# Minibinder design against a Roseobacteraceae VanZ like family protein

The binder covers a mostly helical, largely hydrophobic surface of a VanZ like family protein from Roseobacteraceae. It is a 63-residue minibinder that lays two helices against the target. All structures and binding outcomes here are computed predictions, not measurements.

Target sequence: MTQRITTVLTLALALTIAWGTLSPPGGAGIPWPLSDKQIHALAFCLLVLPLSLTRPASIRWLAPCAFAYGAAIELIQPFVGRSAEWGDLLADGIGIAIGIVPGLIRARLGRAA

Starting binder: SPEAFARVFGGLTTTTLRFVELIAKPDAGDDDGADELEEDVFRSLMANVELLARAIAADAASQ

Folding the sequences together gives this model.
Amino acid sequence: MTQRITTVLTLALALTIAWGTLSPPGGAGIPWPLSDKQIHALAFCLLVLPLSLTRPASIRWLAPCAFAYGAAIELIQPFVGRSAEWGDLLADGIGIAIGIVPGLIRARLGRAA
Amino acid sequence: SPEAFARVFGGLTTTTLRFVELIAKPDAGDDDGADELEEDVFRSLMANVELLARAIAADAASQ
Repeated sequence: MTQRITTVLTLALALTIAWGTLSPPGGAGIPWPLSDKQIHALAFCLLVLPLSLTRPASIRWLAPCAFAYGAAIELIQPFVGRSAEWGDLLADGIGIAIGIVPGLIRARLGRAA
Repeated sequence: SPEAFARVFGGLTTTTLRFVELIAKPDAGDDDGADELEEDVFRSLMANVELLARAIAADAASQ
């Protein structure tokens, strides 16, 4: 069950990120209190968090793959009428770095035991 | 729509945090309680996946 939840949750988050970032521009802001940079950081943090916790050995490929996914989205955004922003990619990277930390801690504690 | 994104992303955020709590809490005495929480997390996840699918379809239909 845990691996099933991890897989589905990661895929759902990846699809939500692509849908939200690649949809045609709707206006100046998002209807909730977070800024665009905060949403990018939170989304990518959540994207990597489940797999980092359940399979910490995967972090070595997960972190670069998630960052590459964010970079690919930025490259695609001009084709859907949005601007590519370096700040968004930086926020993605910060989110990934935060999201892998609990998995790294858990792996270290499990190995020490 | 921005409202649909907020609902879907908010739901997935909540489900992710509940899943983290499930993984982080060792249940030393009662595995049945852990199984029920895991089932609740999975059910919540499936509801959020359906919201995502319906939101995408609604955006596509509006174009």

The binder's first helix carries a long nonpolar stripe, reaching from target Trp19 and Trp32 past Leu46 to Pro50 and Leu53. Its second helix follows the target's N-terminal helix from Met1 to Trp19. Each trial mutates the running best, initially the starting binder.

## Trial 1: A6Y

The A6Y variant's predicted grip on the target is no tighter or looser than before. Binder Ala6, early in the first helix, touches target Trp32, and the larger tyrosine also reaches Ile30. Extra contact with this loop seems to add little, and the starting binder stays.

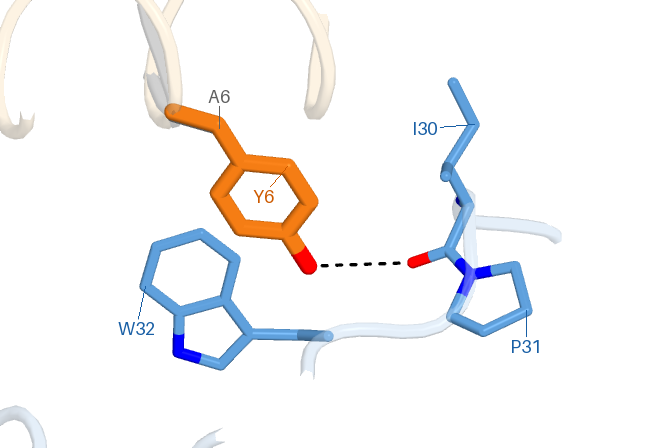
A6Y near target Ile30, Pro31 and Trp32, with the old side chain gray, the new one orange and target residues blue. These views use one predicted model apiece and draw its polar contacts as dashes; some don't hold up in repeat predictions, and the text doesn't count them.

## Trial 2: A4E+V20S+A55I

If A4E+V20S+A55I were made, binding would be expected to suffer badly. No reliable complex emerges. Binder Ala4 and Ala55 originally flank target Trp19, while binder Val20 rests on target Leu49 and Leu53. Charge or bulk beside the tryptophan could be responsible, as could a polar serine facing the leucines.

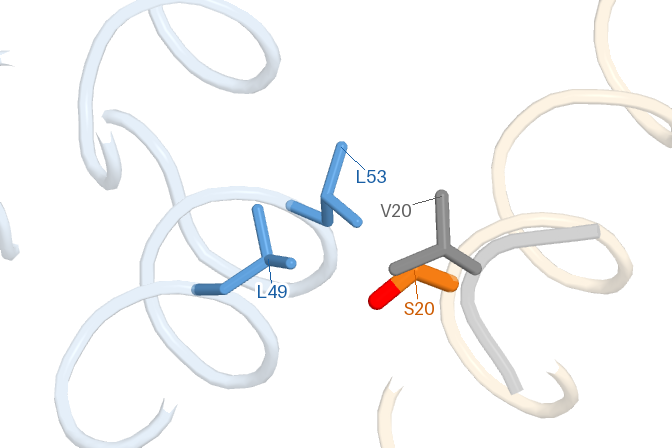
V20S with target Leu49 and Leu53.

## Trial 3: V8Y

For the binder carrying V8Y, predicted association is strongly disfavored relative to the running best. Binder Val8 sits against target Trp19, and with tyrosine there the model cannot place the binder with confidence. The site probably lacks room for the ring.

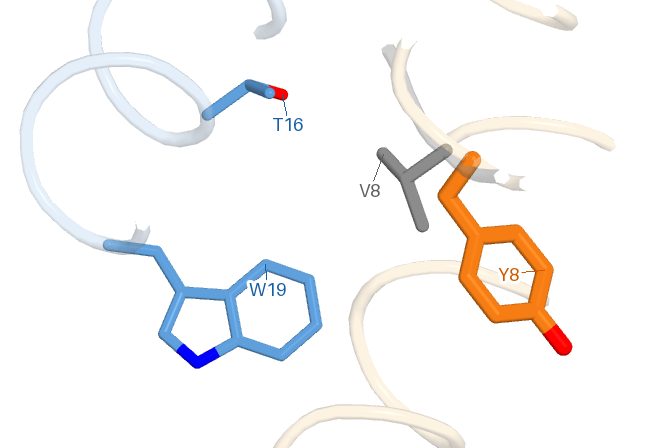
V8Y with target Thr16 and Trp19.

## Trial 4: A4I+F42L+D59N

A4I+F42L+D59N reduces predicted binding relative to the running best. Binder Ile4 still touches target Trp19, but Leu42 gives up the phenylalanine's contact with target Met1 and Ile5. Binder Asn59 only grazes Trp19, losing the aspartate's hydrogen bond. The second helix thus appears to loosen at two places, though no single mutation can be blamed.

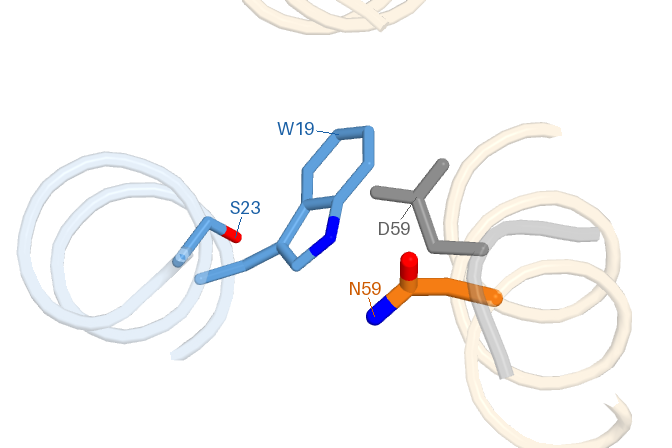
D59N with target Trp19 and Ser23.

## Trial 5: L12Q+F19Y+E38N

For the L12Q+F19Y+E38N variant, predicted affinity declines sharply. Its placement is too uncertain to read contacts from. In the running best, binder Leu12 covers target Ala12, Leu13 and Thr16, binder Phe19 nestles among target Ile5, Leu9 and Pro50, and binder Glu38 hydrogen bonds to target Thr2. The trial makes two nonpolar contacts more polar and shortens a hydrogen-bonding side chain, and any of these may matter.

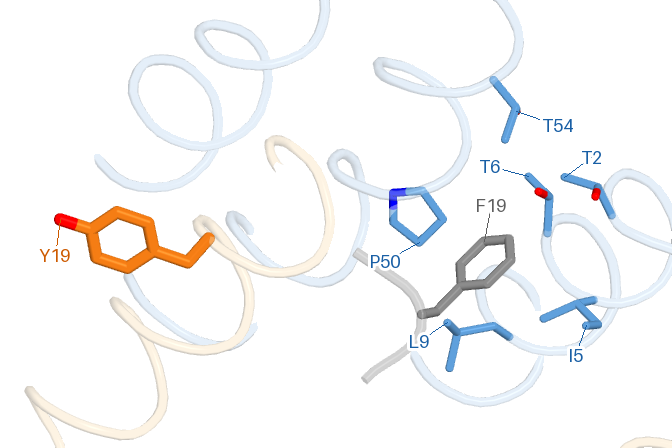
F19Y overlaid on the earlier pose, with target Thr2, Ile5, Leu9 and Pro50.

## Trial 6: L52Q

The L52Q variant's modelled grip is tighter than before. Binder Leu52, in the second helix, lies against target Thr16 and Trp19. Glutamine instead hydrogen bonds to Thr16 and the backbone of target Ala12, and leans on target Leu15. Its amide probably helps by satisfying polar groups in an otherwise greasy surface. L52Q joins the running best.

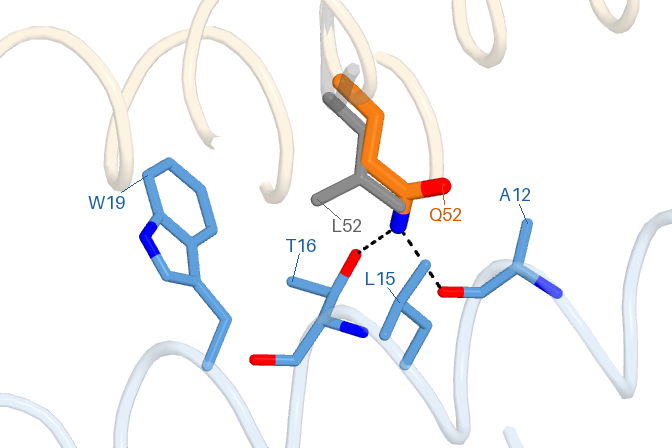
L52Q with target Ala12, Leu15, Thr16 and Trp19.

## Trial 7: A6Y+L12Q+M46E

With A6Y+L12Q+M46E, binding would probably be compromised. Binder Tyr6 adds target Pro33 to its Trp32 contact. Binder Gln12 stays on target Leu13 and gains hydrogen bonds to Thr16 and the Ala12 backbone. However, binder Glu46 loses the methionine's contact with target Val8, and binder Phe9 leaves Trp32. New hydrogen bonds alone evidently do not ensure a gain.

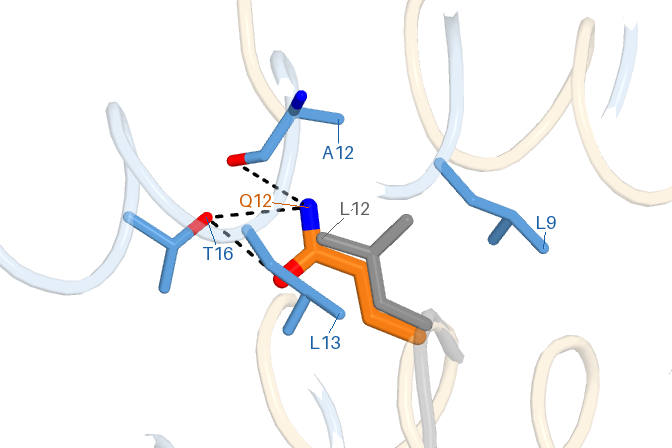
L12Q with target Leu9, Ala12, Leu13 and Thr16.

## Trial 8: L12Q

For the binder carrying L12Q alone, computed association is heavily disfavored. No dependable binding mode is found. Binder Leu12 sits mid-interface on target Ala12 and Leu13, and in this background an amide seems a poor substitute. The contacts do not explain why the same mutation does dock in trial 7.

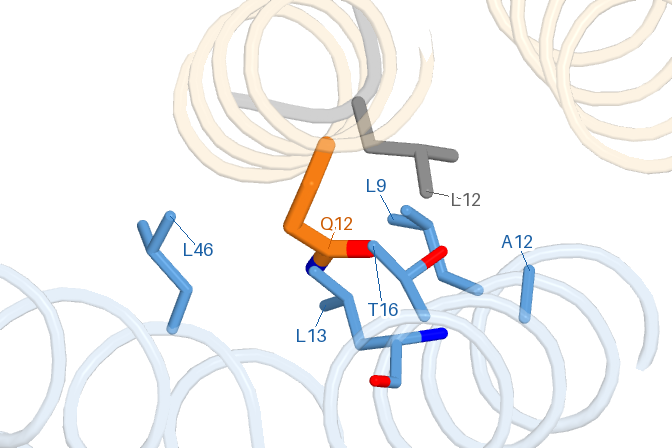
L12Q overlaid on the earlier pose, with target Ala12, Leu13, Thr16 and Leu46.

## Trial 9: A6Y+T16V+F19L

What A6Y+T16V+F19L does to predicted binding is reduce it. Binder Tyr6 reaches target Ile30 as well as Trp32. Binder Val16 keeps target Leu9 and Leu46 but trades Pro50 for Leu49. Binder Leu19 retains target Ile5 and Pro50 while losing Thr2, Thr6, Leu9 and Thr54. That thinner packing may contribute in this combination, but its effect is not isolated.

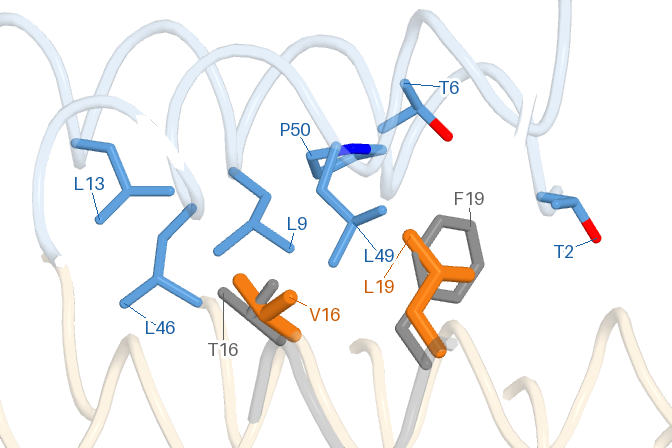
F19L and T16V with target Thr2, Leu9, Leu46, Leu49 and Pro50.

## Trial 10: F9E+F19Y+V20R

For the F9E+F19Y+V20R variant, modelled affinity falls steeply. The complex has no trustworthy arrangement. Binder Phe9 normally faces target Leu42, Ala43 and Leu46, and binder Val20 faces Leu49 and Leu53, so two charges are aimed at hydrocarbon, where shedding water is costly. Tyr19 also adds a hydroxyl near target Ile5 and Pro50, as in trial 5.

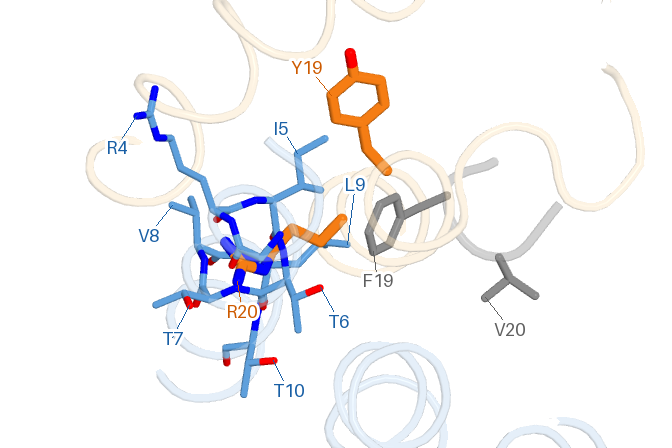
F19Y and V20R overlaid on the earlier pose, with target Gln3 through Thr10.

## Trial 11: A6Y+P26R

The A6Y+P26R variant's predicted grip is tighter than before. Binder Tyr6 adds target Ile39 to its Trp32 contact. At the end of the first helix, binder Pro26 has no stable contact, and arginine only brushes target Thr2. Neighboring binder Asp27, however, gains a salt bridge to target Arg106. Since A6Y alone is neutral on the starting binder, removing the proline may help by repositioning Asp27, though P26R is not tested alone. Both mutations are kept.

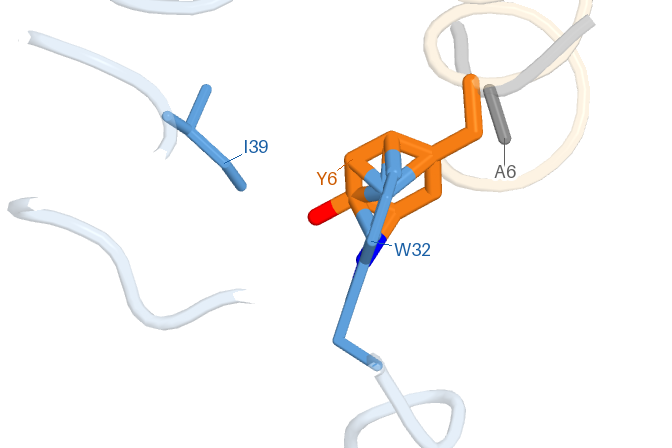
A6Y with target Trp32 and Ile39.

## Trial 12: L12Q+F19L+F42D

If L12Q+F19L+F42D were made, binding would probably be improved. Binder Gln12 gives up target Ala12, stays on Leu13 and hydrogen bonds to Thr16. Binder Leu19 again narrows its contacts to target Ile5 and Pro50. Binder Asp42 keeps the phenylalanine's contact with target Met1 and Ile5 and adds a salt bridge to Arg4.

L12Q and F19L have both appeared in less favorable variants, so the salt bridge is a plausible source of the gain, but the background has changed too. All three mutations are carried forward.

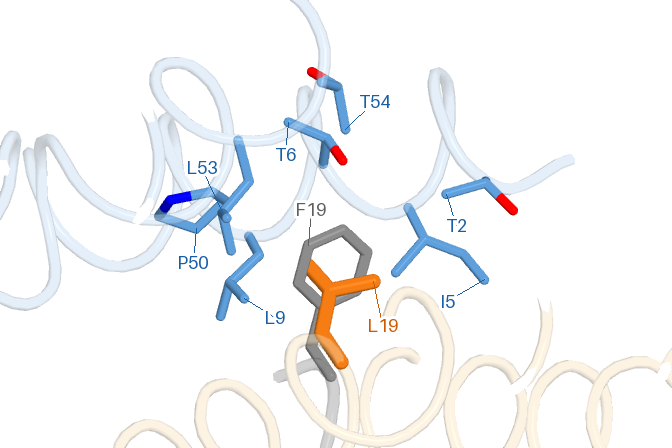
F19L with target Thr2, Ile5, Leu9, Pro50 and Thr54.

## Trial 13: F5H

For the binder carrying F5H, predicted association is on par with the running best. Binder Phe5 covers target Thr16, Trp19 and Gly20. Histidine touches only Trp19 but hydrogen bonds to it, which may offset the lost packing. Phe5 stays.

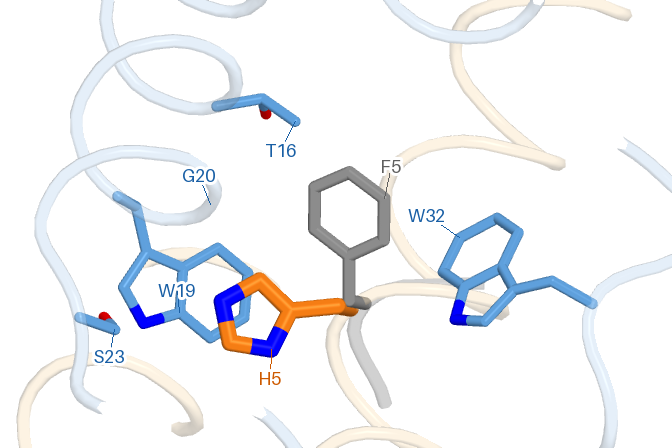
F5H with target Thr16, Trp19 and Gly20.

## Trial 14: F9A

F9A does essentially nothing to predicted binding. Binder Phe9 spans target Leu13, Thr16, Leu42, Ala43 and Leu46, whereas alanine merely skims Thr16. The contacts do not explain why so much packing is dispensable. The running best keeps Phe9.

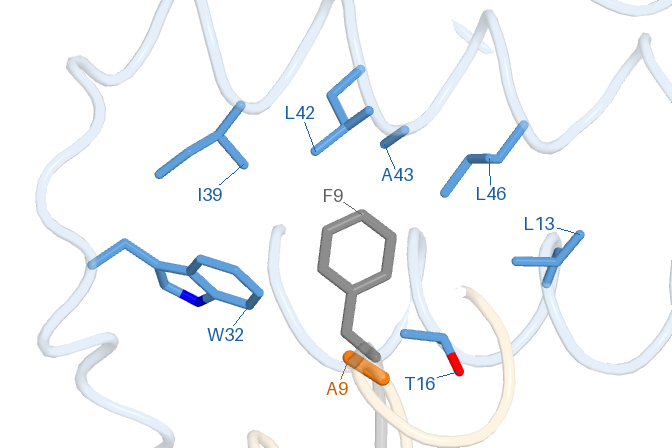
F9A with target Leu13, Thr16, Leu42, Ala43 and Leu46.

## Trial 15: D27E+A55N

For the D27E+A55N variant, computed affinity declines greatly. Binder Glu27 preserves the salt bridge to target Arg106, and binder Asn55 touches target Trp19 as the alanine does. These similar contacts leave the drop unexplained, although both trials that enlarge Ala55 fare very poorly.

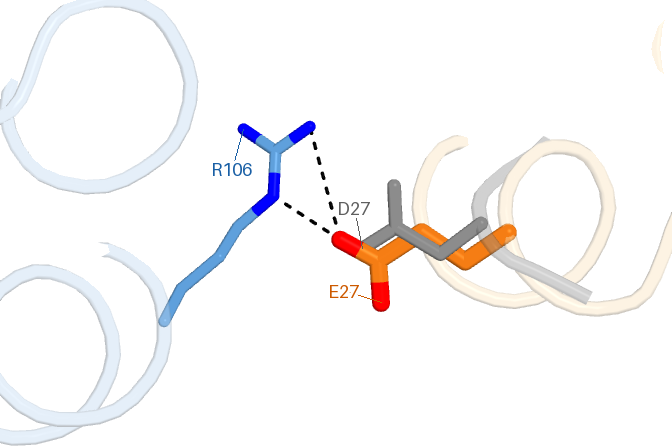
D27E with target Arg106.

## Trial 16: Q12H+L45F

The Q12H+L45F variant's predicted grip is far looser than before. Binder His12 touches target Leu9 and Leu13 but loses the hydrogen bond to Thr16. Binder Phe45 meets target Ile5, Val8 and Leu9 just as the leucine does, while binder Gln52 slips off target Leu15. The lost bond or crowding by the new rings could be responsible.

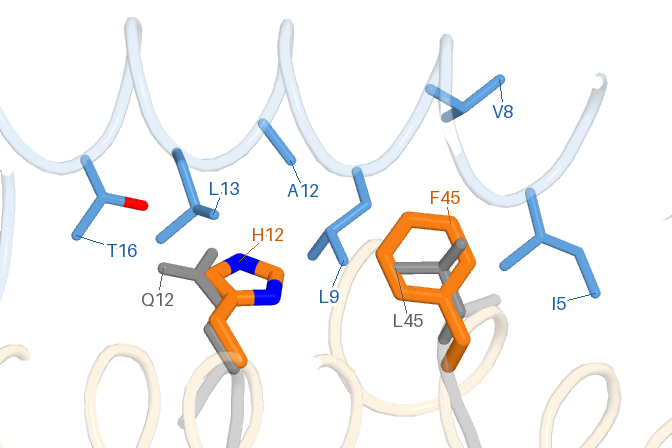
L45F and Q12H with target Ile5, Val8, Leu9, Leu13 and Thr16.

## The overall best design

The best design comes from trial 12 and carries A6Y+L12Q+F19L+P26R+F42D+L52Q. It is predicted to bind far better than the starting binder, with a confidently modelled interface.

Final binder: SPEAFYRVFGGQTTTTLRLVELIAKRDAGDDDGADELEEDVDRSLMANVELQARAIAADAASQ

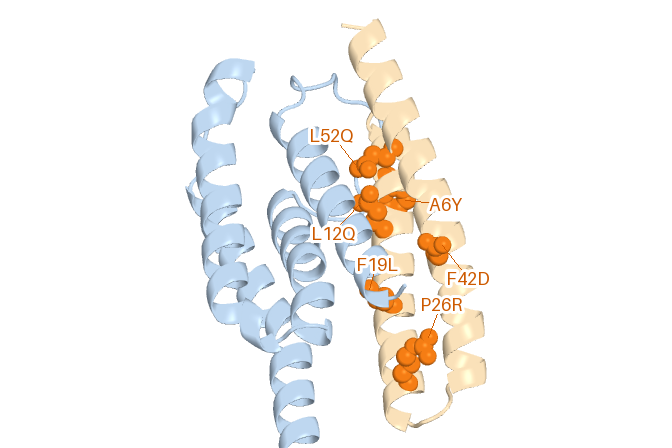
The whole final complex, with the target pale blue, the binder pale orange and side chains that differ from the start as orange spheres.

## What this target wants from a binder

The predictions favor a hydrophobic interface with a few well-placed polar partners. Binder Leu45 covers target Ile5, Val8 and Leu9, binder Leu19 or Phe19 meets Ile5 and Pro50, and binder Val20 faces Leu49 and Leu53. Around target Trp19, compact side chains are favored at binder position 8 and probably 55, with Asp59 supplying a hydrogen bond.

The clearest single gain is binder Gln52, which bonds to target Thr16 and the Ala12 backbone. Binder Gln12 also reaches Thr16, but is favored only in the final combination. At the edges, the favored design pairs binder Asp27 with target Arg106, Asp42 with Arg4, and Glu38 with Thr2. Binder positions 5, 6 and 9 are more forgiving, accepting histidine, tyrosine and alanine respectively.

The predictions argue against tyrosine at binder position 8. With less certainty, because these changes come only in groups, they also disfavor tyrosine at 19, charge at 9, polar residues at 20, larger side chains at 55 and new rings at 12 and 45.